Designing an antibody against a 4a-hydroxytetrahydrobiopterin dehydratase

How can an antibody cover greasy side chains while satisfying the charges right beside them? That is the problem posed by a largely strand-and-loop site on 4a-hydroxytetrahydrobiopterin dehydratase from Anaerolineaceae. All structures here are models, and each verdict on binding comes from calculation rather than experiment.

Target: MSQWERVENVPFNDPKEGYLKTLTILPGLGMEIWKTREIANLILARKNMGDHSIQCNIMFNFNNTVSISMDSEVDDERTLDELASKILAAISG

Starting Fv: VH: EVQLVQSGAEVKKPGESLKISCKASGYTFTIDIIGWVRQMPGKGLEWMGIITRGISDTRYSPSFQGQVTISADKSISTAYLQWSSLKASDTAMYYCARFDGGIIPFAYWGQGTLVTVSS VL: DIQMTQSPSSLSASVGDRVTITCQASQDIDHFLNWYQQKPGKAPKLLIYDAENLQTGVPSRFSGSGSGTDFTLTISSLQPEDIATYYCQQDGSREGLTFGQGTKVEIK

Predicted structure:
């Protein structure tokens, strides 16, 4: 089981903006949004890998950062880092 | 095992300051959210606010915005609830509660801190 | 703001009875509804999350159902240790984590 976490700066002064943008982006990255916690600007998503999934939690903070955590039973940390980088690039682009 | 241990009961007078604590143990991801809940004597539960401890990011219920300060000290895994000037109407039981990995709000609860404010 | 209304505000039932508590949200909250049990003098304890999912360690006589605005907590066979106040709570709103007013359950 691999776990991966990162906190990164984002160009959103209001975390609601990053939250709403990410809701529209994640499906295009092959990710299913299965729960949100709007009070915390938190998105719970999963990436279907065929025979398993990667759980991904994305939270937009009031200090202009995003917290991303990922959990997988089978994927190594490099695979998780690559997915996180794609998400971050899409959020910022 | 996730465990939340709160500071002990307090007896205070109106106008005094107070800071109560909630120490959390057990593993969570970086998304580590603690909330505070008030229960006035004989009344129901009211959420007060939440904090993400690792980055001290806070959000308050509208009813409590400006009335209390929620803070954290990541180095000792502790969240705080603080009043600058207590009122008799602040007499209540105060609970801290922790999200389960961001999935379930208030999945784990502290034992409560009774705050009594009286002349 | 989302308002949460529980019914009844209190009830008395015999050991072995089926107990039903309802919770109504003022607007659609999909399945984002949790149930808590608070025994006298104790902290609340999570029973059900996301309307129907039983929390680990909670007895199977507890179940939840519903979606949208109308939700139900059921105790299939009431036990003496189930004397408590039960709260619903919504988490489907940006505005907060609103609790219902509670339902007090007593044994006859």
């Amino acid at each position: 089981m691999s776990q991966w976490e990162r906190v990164e700066n984002v160009p959103f002064n209001d975390p609601k903006e990053g939250y709403l943008k990410t809701l529209t982006i994640l499906p295009g990255l092959g990710m299913e949004i299965w729960k949100t916690r709007e009070i915390a600007n938190l998105i719970l998503a999963r990436k279907n890998m065929g025979d398993h999934s990667i759980q991904c939690n994305i939270m937009f903070n009031f200090n202009n950062t995003v917290s991303i955590s990922m959990d997988s039973e089978v994927d190594d940390e490099r695979t998780l880092d690559e997915l996180a980088s794609k998400i971050l690039a899409a959020i910022s682009g | 095992e996730v465990q939340l241990v709160q500071s002990g009961a307090e007896v205070k007078k109106p106008g005094e300051s107070l800071k109560i604590s909630c120490k959390a143990s057990g593993y969570t991801f970086t998304i580590d959210i603690i909330g505070w809940v008030r229960q006035m004597p004989g009344k129901g539960l009211e959420w007060m606010g939440i904090i993400t401890r690792g980055i001290s990011d806070t959000r308050y219920s509208p009813s409590f915005q400006g009335q209390v300060t929620i803070s954290a000290d990541k180095s000792i895994s502790t969240a705080y609830l603080q009043w600058s000037s207590l009122k008799a109407s602040d007499t209540a039981m105060y609970y801290c509660a922790r999200f389960d990995g961001g999935i379930i709000p208030f999945a784990y609860w502290g034992q409560g801190t009774l705050v009594t404010v009286s002349s | 703001d989302i308002q949460m209304t529980q019914s009844p505000s209190s009830l008395s039932a015999s050991v072995g009875d089926r107990v039903t508590i309802t919770c109504q949200a003022s607007q659609d909250i999909d399945h984002f509804l949790n149930w808590y049990q608070q025994k006298p003098g104790k902290a609340p304890k999570l029973l059900i999350y996301d309307a129907e999912n039983l929390q680990t360690g909670v007895p199977s006589r507890f179940s939840g159902s519903g979606s949208g605005t109308d939700f139900t907590l059921t105790i299939s066979s009431l036990q003496p240790e189930d004397i408590a106040t039960y709260y619903c709570q919504q988490d489907g709103s940006r505005e907060g984590l609103t609790f219902g007013q509670g339902t007090k359950v007593e044994i006859k």

Numbering is sequential along each chain. H: and L: mark the heavy and light chains, and unprefixed residues belong to the target. Each candidate is built on, and compared with, the best design so far.

Problem. What does L:R94S do?

Solution. It is predicted to be neutral and is not kept. In CDR-L3, arginine hydrogen-bonds to Asn41 and touches Glu38, but lies near the like-charged Lys16. Serine retains only the Glu38 contact, so lost bonding may offset relieved repulsion.

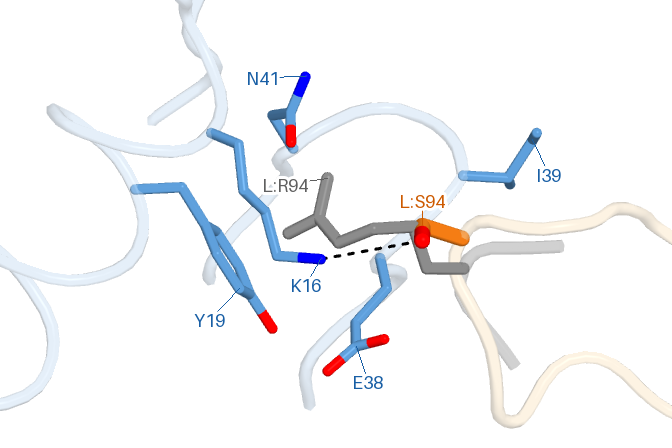
L:R94S near Lys16, Glu38 and Asn41, with the old side chain gray, the new one orange and target residues blue. The close-ups each come from a single predicted structure, whose polar contacts are dashed; the text counts only contacts that most of the models share.

Problem. How does H:I104E/L:F32G fare?

Solution. Predicted affinity increases, and both substitutions are kept. The contacts do not explain why: CDR-L1 loses its ring against Lys35, while glutamate in CDR-H3 only grazes Arg37, as isoleucine did. An acid might suit this basic neighborhood, but neither change is tested alone.

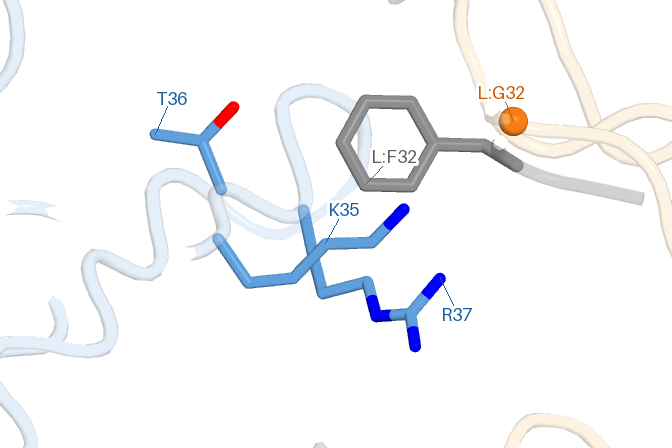
L:F32G beside Lys35, Thr36 and Arg37.

Problem. What follows from H:T28S/H:G102D/L:D50Y?

Solution. This candidate scores far below the best design so far and yields no reliable complex. Previously H:Thr28 skimmed Gln3, the H:Gly102 backbone bonded to Arg37, and L:Asp50 in CDR-L2 formed a salt bridge with Lys35. Crowding CDR-H3 or removing that acid could be responsible.

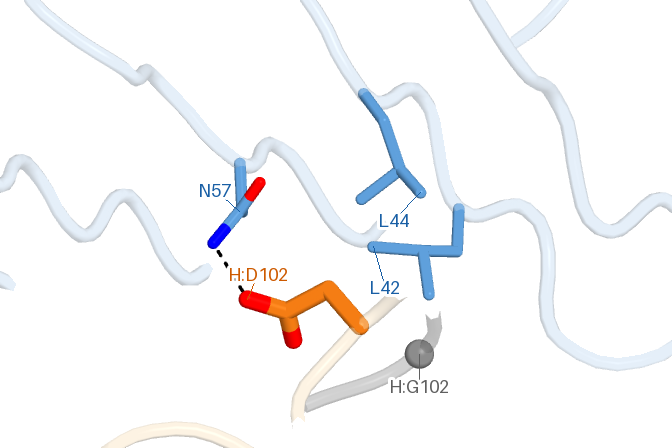
H:G102D with Leu42, Leu44 and Asn57.

Problem. Does H:I33H/H:E104R/L:G96S change anything?

Solution. It is expected to reduce affinity and is dropped. Histidine in CDR-H1 settles against Ala40 and Met59, arginine finds no lasting partner, and serine, like glycine, just brushes Ile39. Meanwhile H:Asp57 loses its Asn61 contact and its bond to the Phe62 backbone, a possible cost.

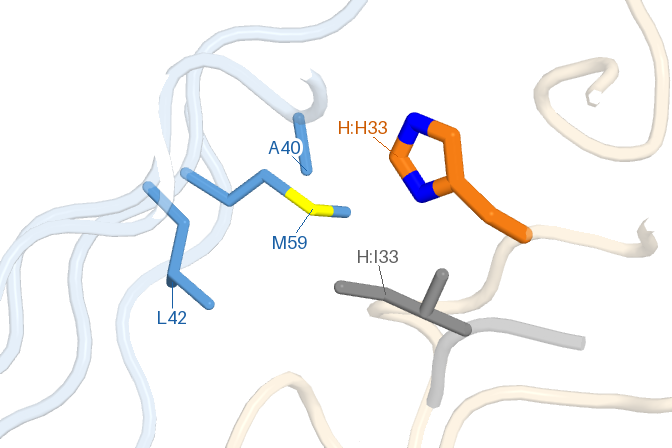
H:I33H among Ala40, Leu42 and Met59.

Problem. What is the effect of H:D57H?

Solution. Predicted affinity decreases, so aspartate stays. Histidine at this CDR-H2 position still leans on Phe62 but loses the backbone hydrogen bond and the Asn61 contact. A compact carboxylate probably meets the loop's backbone better than a ring does.

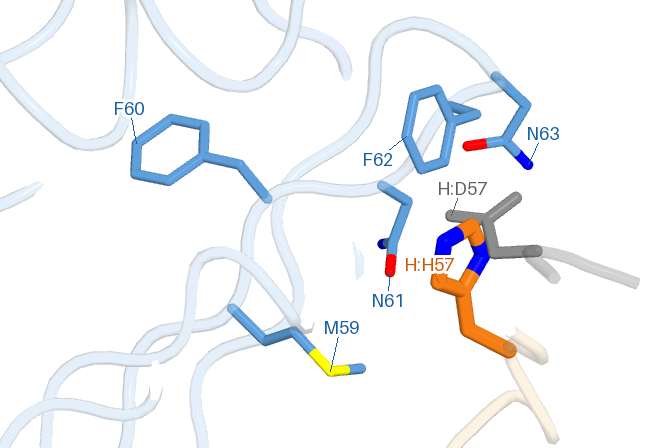
H:D57H beside Asn61 and Phe62.

Problem. How does H:P105T compare?

Solution. It scores about level and is set aside. Proline in CDR-H3 rests against Arg37, whereas threonine hydrogen-bonds to both Arg37 and Lys35. Contacts with Ile39 and Asn61 slip elsewhere, perhaps cancelling the gain.

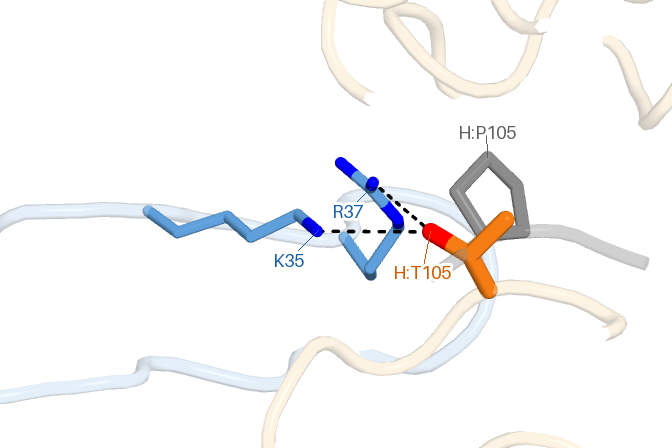
H:P105T with Lys35 and Arg37.

Problem. What happens with H:I103W?

Solution. Predicted affinity hardly moves, and isoleucine stays. Tryptophan preserves the Trp34 contact and the backbone bond to Arg37 while also reaching Gln55. There appears to be room for a larger hydrophobe, but no reward.

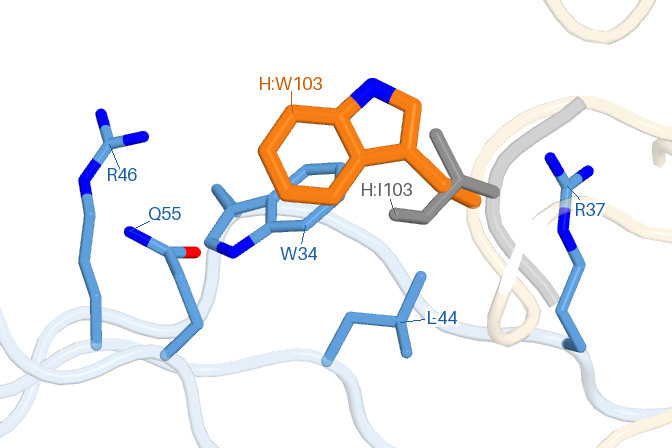
H:I103W near Trp34, Arg37 and Gln55.

Problem. Where does H:G102E/L:G96K/L:L97R rank?

Solution. It is predicted to be strongly deleterious, and no dependable pose emerges. Charges replace the glycine bonded to Arg37 and the CDR-L3 residues beside Ile39, where L:Leu97 made nonpolar contact. Burying charge is a plausible penalty, though the culprit is unresolved.

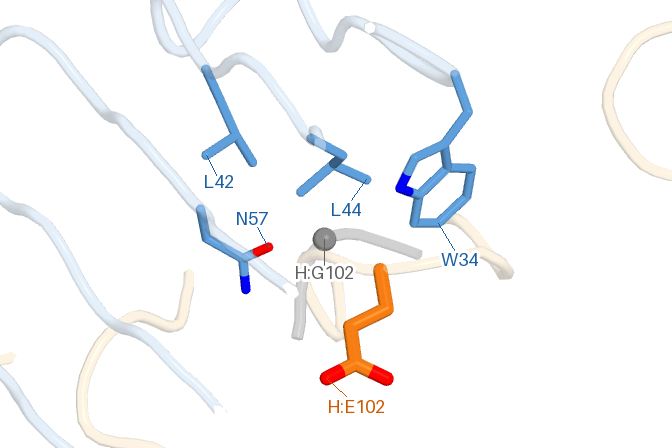
H:G102E with Trp34, Leu42, Leu44 and Asn57.

Problem. What comes of H:G101D/H:G102A/H:E104L?

Solution. The set is predicted to be neutral and is not adopted. Aspartate only skims Asn57, alanine preserves the backbone bond to Arg37, and leucine remains marginal. H:102 thus seems to tolerate a methyl group, and the H:104 acid looks dispensable.

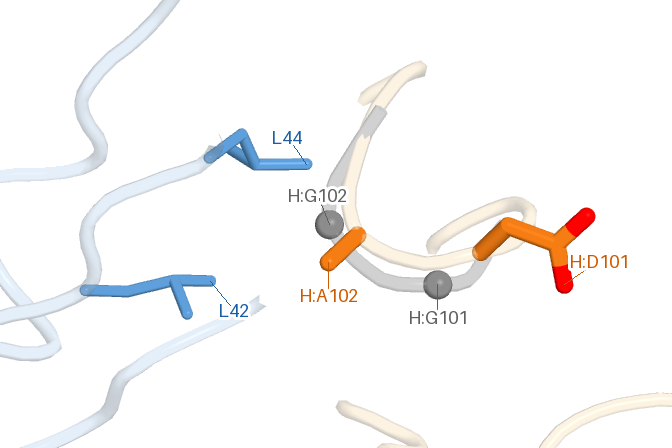
H:G101D and H:G102A near Leu42 and Leu44.

Problem. How does L:D50S/L:R94Y perform?

Solution. Predicted affinity falls sharply, leaving no trustworthy model. The pair removes the acid bridging to Lys35 and the arginine bonded to Glu38 and Asn41. Since serine was tolerated at L:94, suspicion falls on the missing acid or tyrosine's bulk.

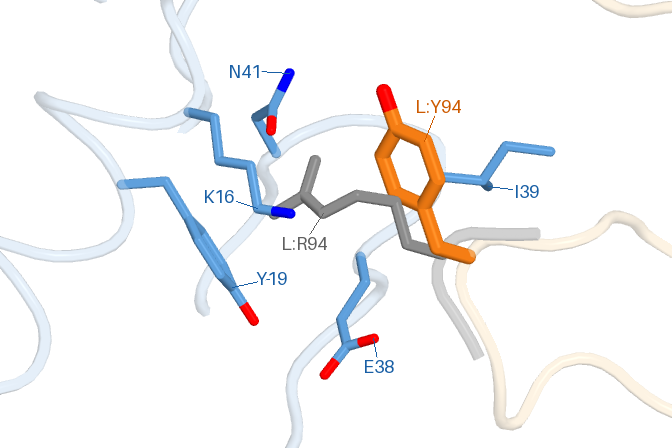
L:R94Y near Lys16, Glu38 and Asn41.

Problem. What does H:F99D do?

Solution. It is expected to enhance affinity and is carried forward. Phenylalanine in CDR-H3 scarcely reached Arg37, whereas aspartate forms a salt bridge with it, the likely source of the gain. Nearby, L:Arg94 now pairs with Glu38, and the H:Ile103 backbone bond switches from Arg37 to Lys35.

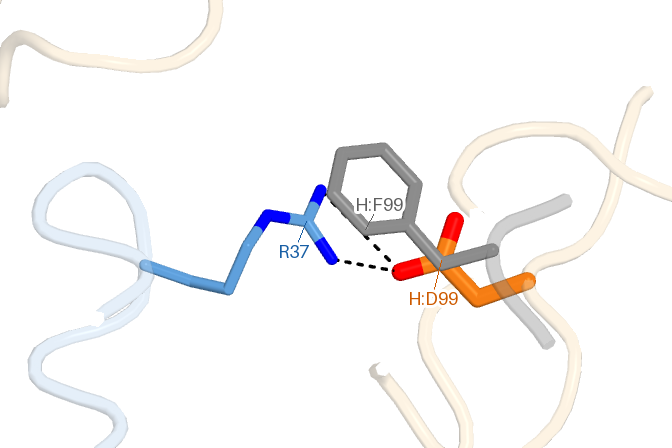
H:F99D beside Arg37.

Problem. How does H:G102Y/L:G92L/L:R94G fare?

Solution. It scores far below the best design so far. Tyrosine meets Asn57 but forfeits the backbone bond to Arg37, leucine only grazes Thr36 and Glu38, and glycine gives up the bonds to Glu38 and Asn41. Every large residue tried at H:102 accompanies a steep drop, suggesting limited space, although none is tested alone.

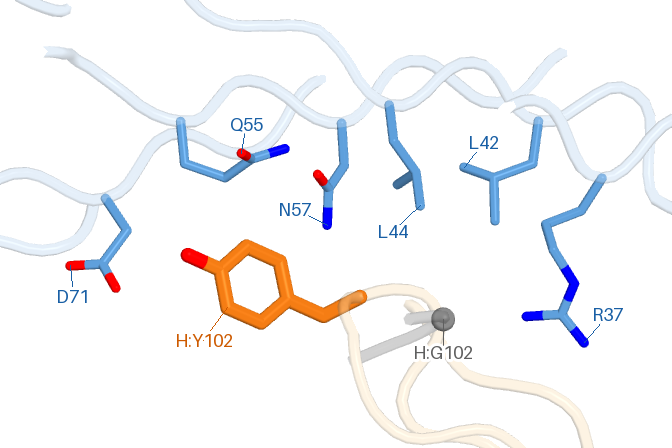
H:G102Y near Arg37, Leu44 and Asn57.

Problem. What follows from H:I55T/H:E104L/L:G32Y?

Solution. The combination is predicted to be beneficial, and all of it is kept. Threonine in CDR-H2 adds a hydrogen bond to Asn61, which isoleucine merely touched. Tyrosine restores a ring against Lys35 and bonds to the Thr36 backbone. Position H:104 stays clear of the target, so the new hydroxyls are plausible contributors, though their shares are unknown.

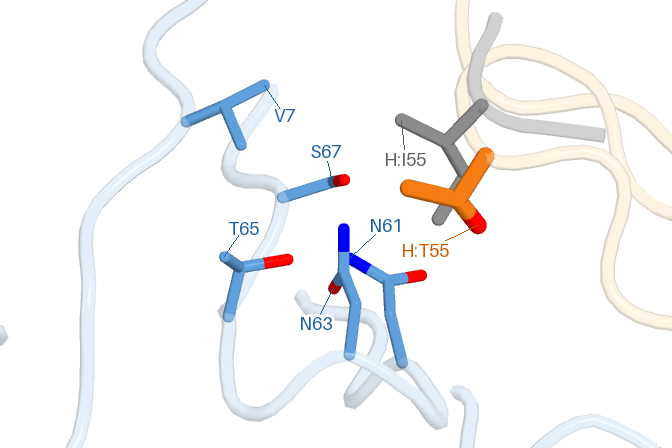
H:I55T near Asn61, Asn63 and Thr65.

Problem. What is the effect of H:T30I/H:G101L?

Solution. Predicted affinity is essentially unchanged, so neither is kept. Isoleucine in CDR-H1 trades threonine's side-chain bond to Glu5 for a backbone bond and added contact with Arg6, Val7 and Ser67. Leucine retains glycine's backbone bond to Asn57. Losses elsewhere, including the H:Thr55 bond to Asn61, may balance the extra packing.

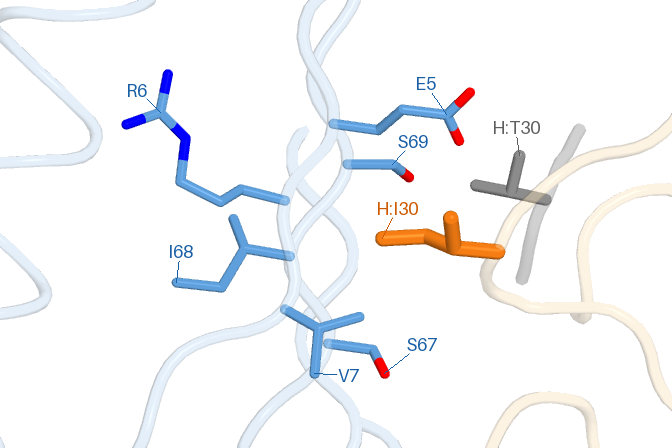
H:T30I with Glu5, Arg6, Val7 and Ser67.

Problem. How does H:T30I/L:N53S compare?

Solution. It scores about the same and is not retained. Isoleucine touches Glu5 and Ser67 without threonine's hydrogen bond, while neither residue at L:53 engages the target. Packing apparently can replace the polar contact at H:30.

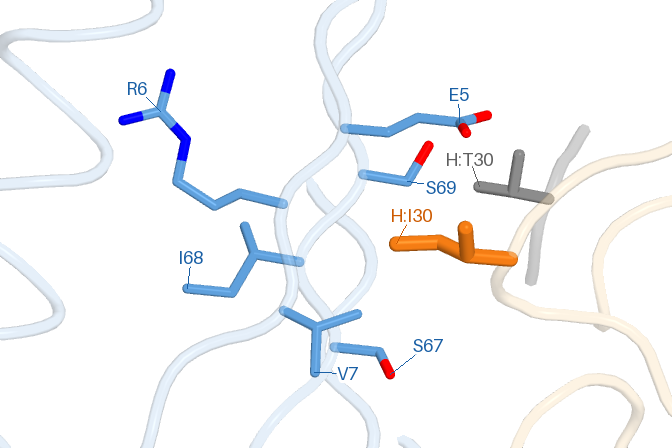
H:T30I near Glu5 and Ser67.

The best design overall carries H:I55T/H:F99D/H:I104L/L:F32Y relative to the start. It scores far above that sequence and has a confidently modelled interface.

Final Fv: VH: EVQLVQSGAEVKKPGESLKISCKASGYTFTIDIIGWVRQMPGKGLEWMGIITRGTSDTRYSPSFQGQVTISADKSISTAYLQWSSLKASDTAMYYCARDDGGILPFAYWGQGTLVTVSS VL: DIQMTQSPSSLSASVGDRVTITCQASQDIDHYLNWYQQKPGKAPKLLIYDAENLQTGVPSRFSGSGSGTDFTLTISSLQPEDIATYYCQQDGSREGLTFGQGTKVEIK

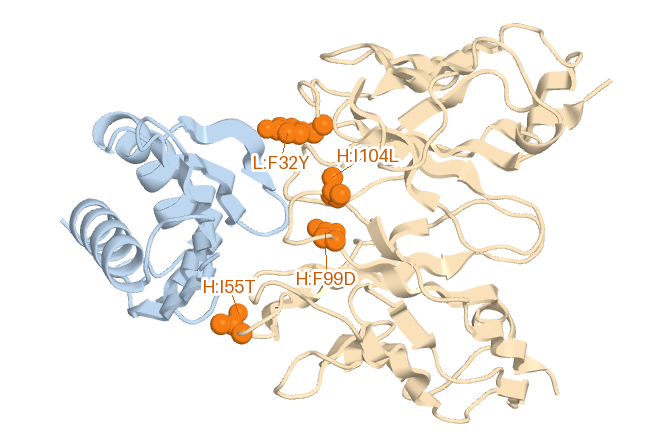
The final complex, with the target pale blue, the binder pale orange and side chains that differ from the start as orange spheres.

The predictions favor acids facing the target's basic strand: H:Asp99 and L:Asp91 at Arg37, and L:Asp50 at Lys35. Of these, only H:Asp99 is tested alone. They also favor aspartate at H:57 for the Phe62 backbone and, as part of a joint change, hydroxyl-bearing H:Thr55 and L:Tyr32 for Asn61 and Thr36.

Nonpolar contacts complete the modelled interface, with H:Ile31 on Leu42 and Met59, H:Ile103 on Trp34 and Leu44, and H:Trp47, H:Ile50 and L:Leu97 around Ile39. Extra bulk at H:30 or H:103 brings no predicted gain.

The predictions argue against histidine at H:57. Less certainly, because these changes came in groups, they suggest keeping H:102 as small as glycine or alanine, preserving the L:50 acid, and avoiding new charges at L:96 and L:97.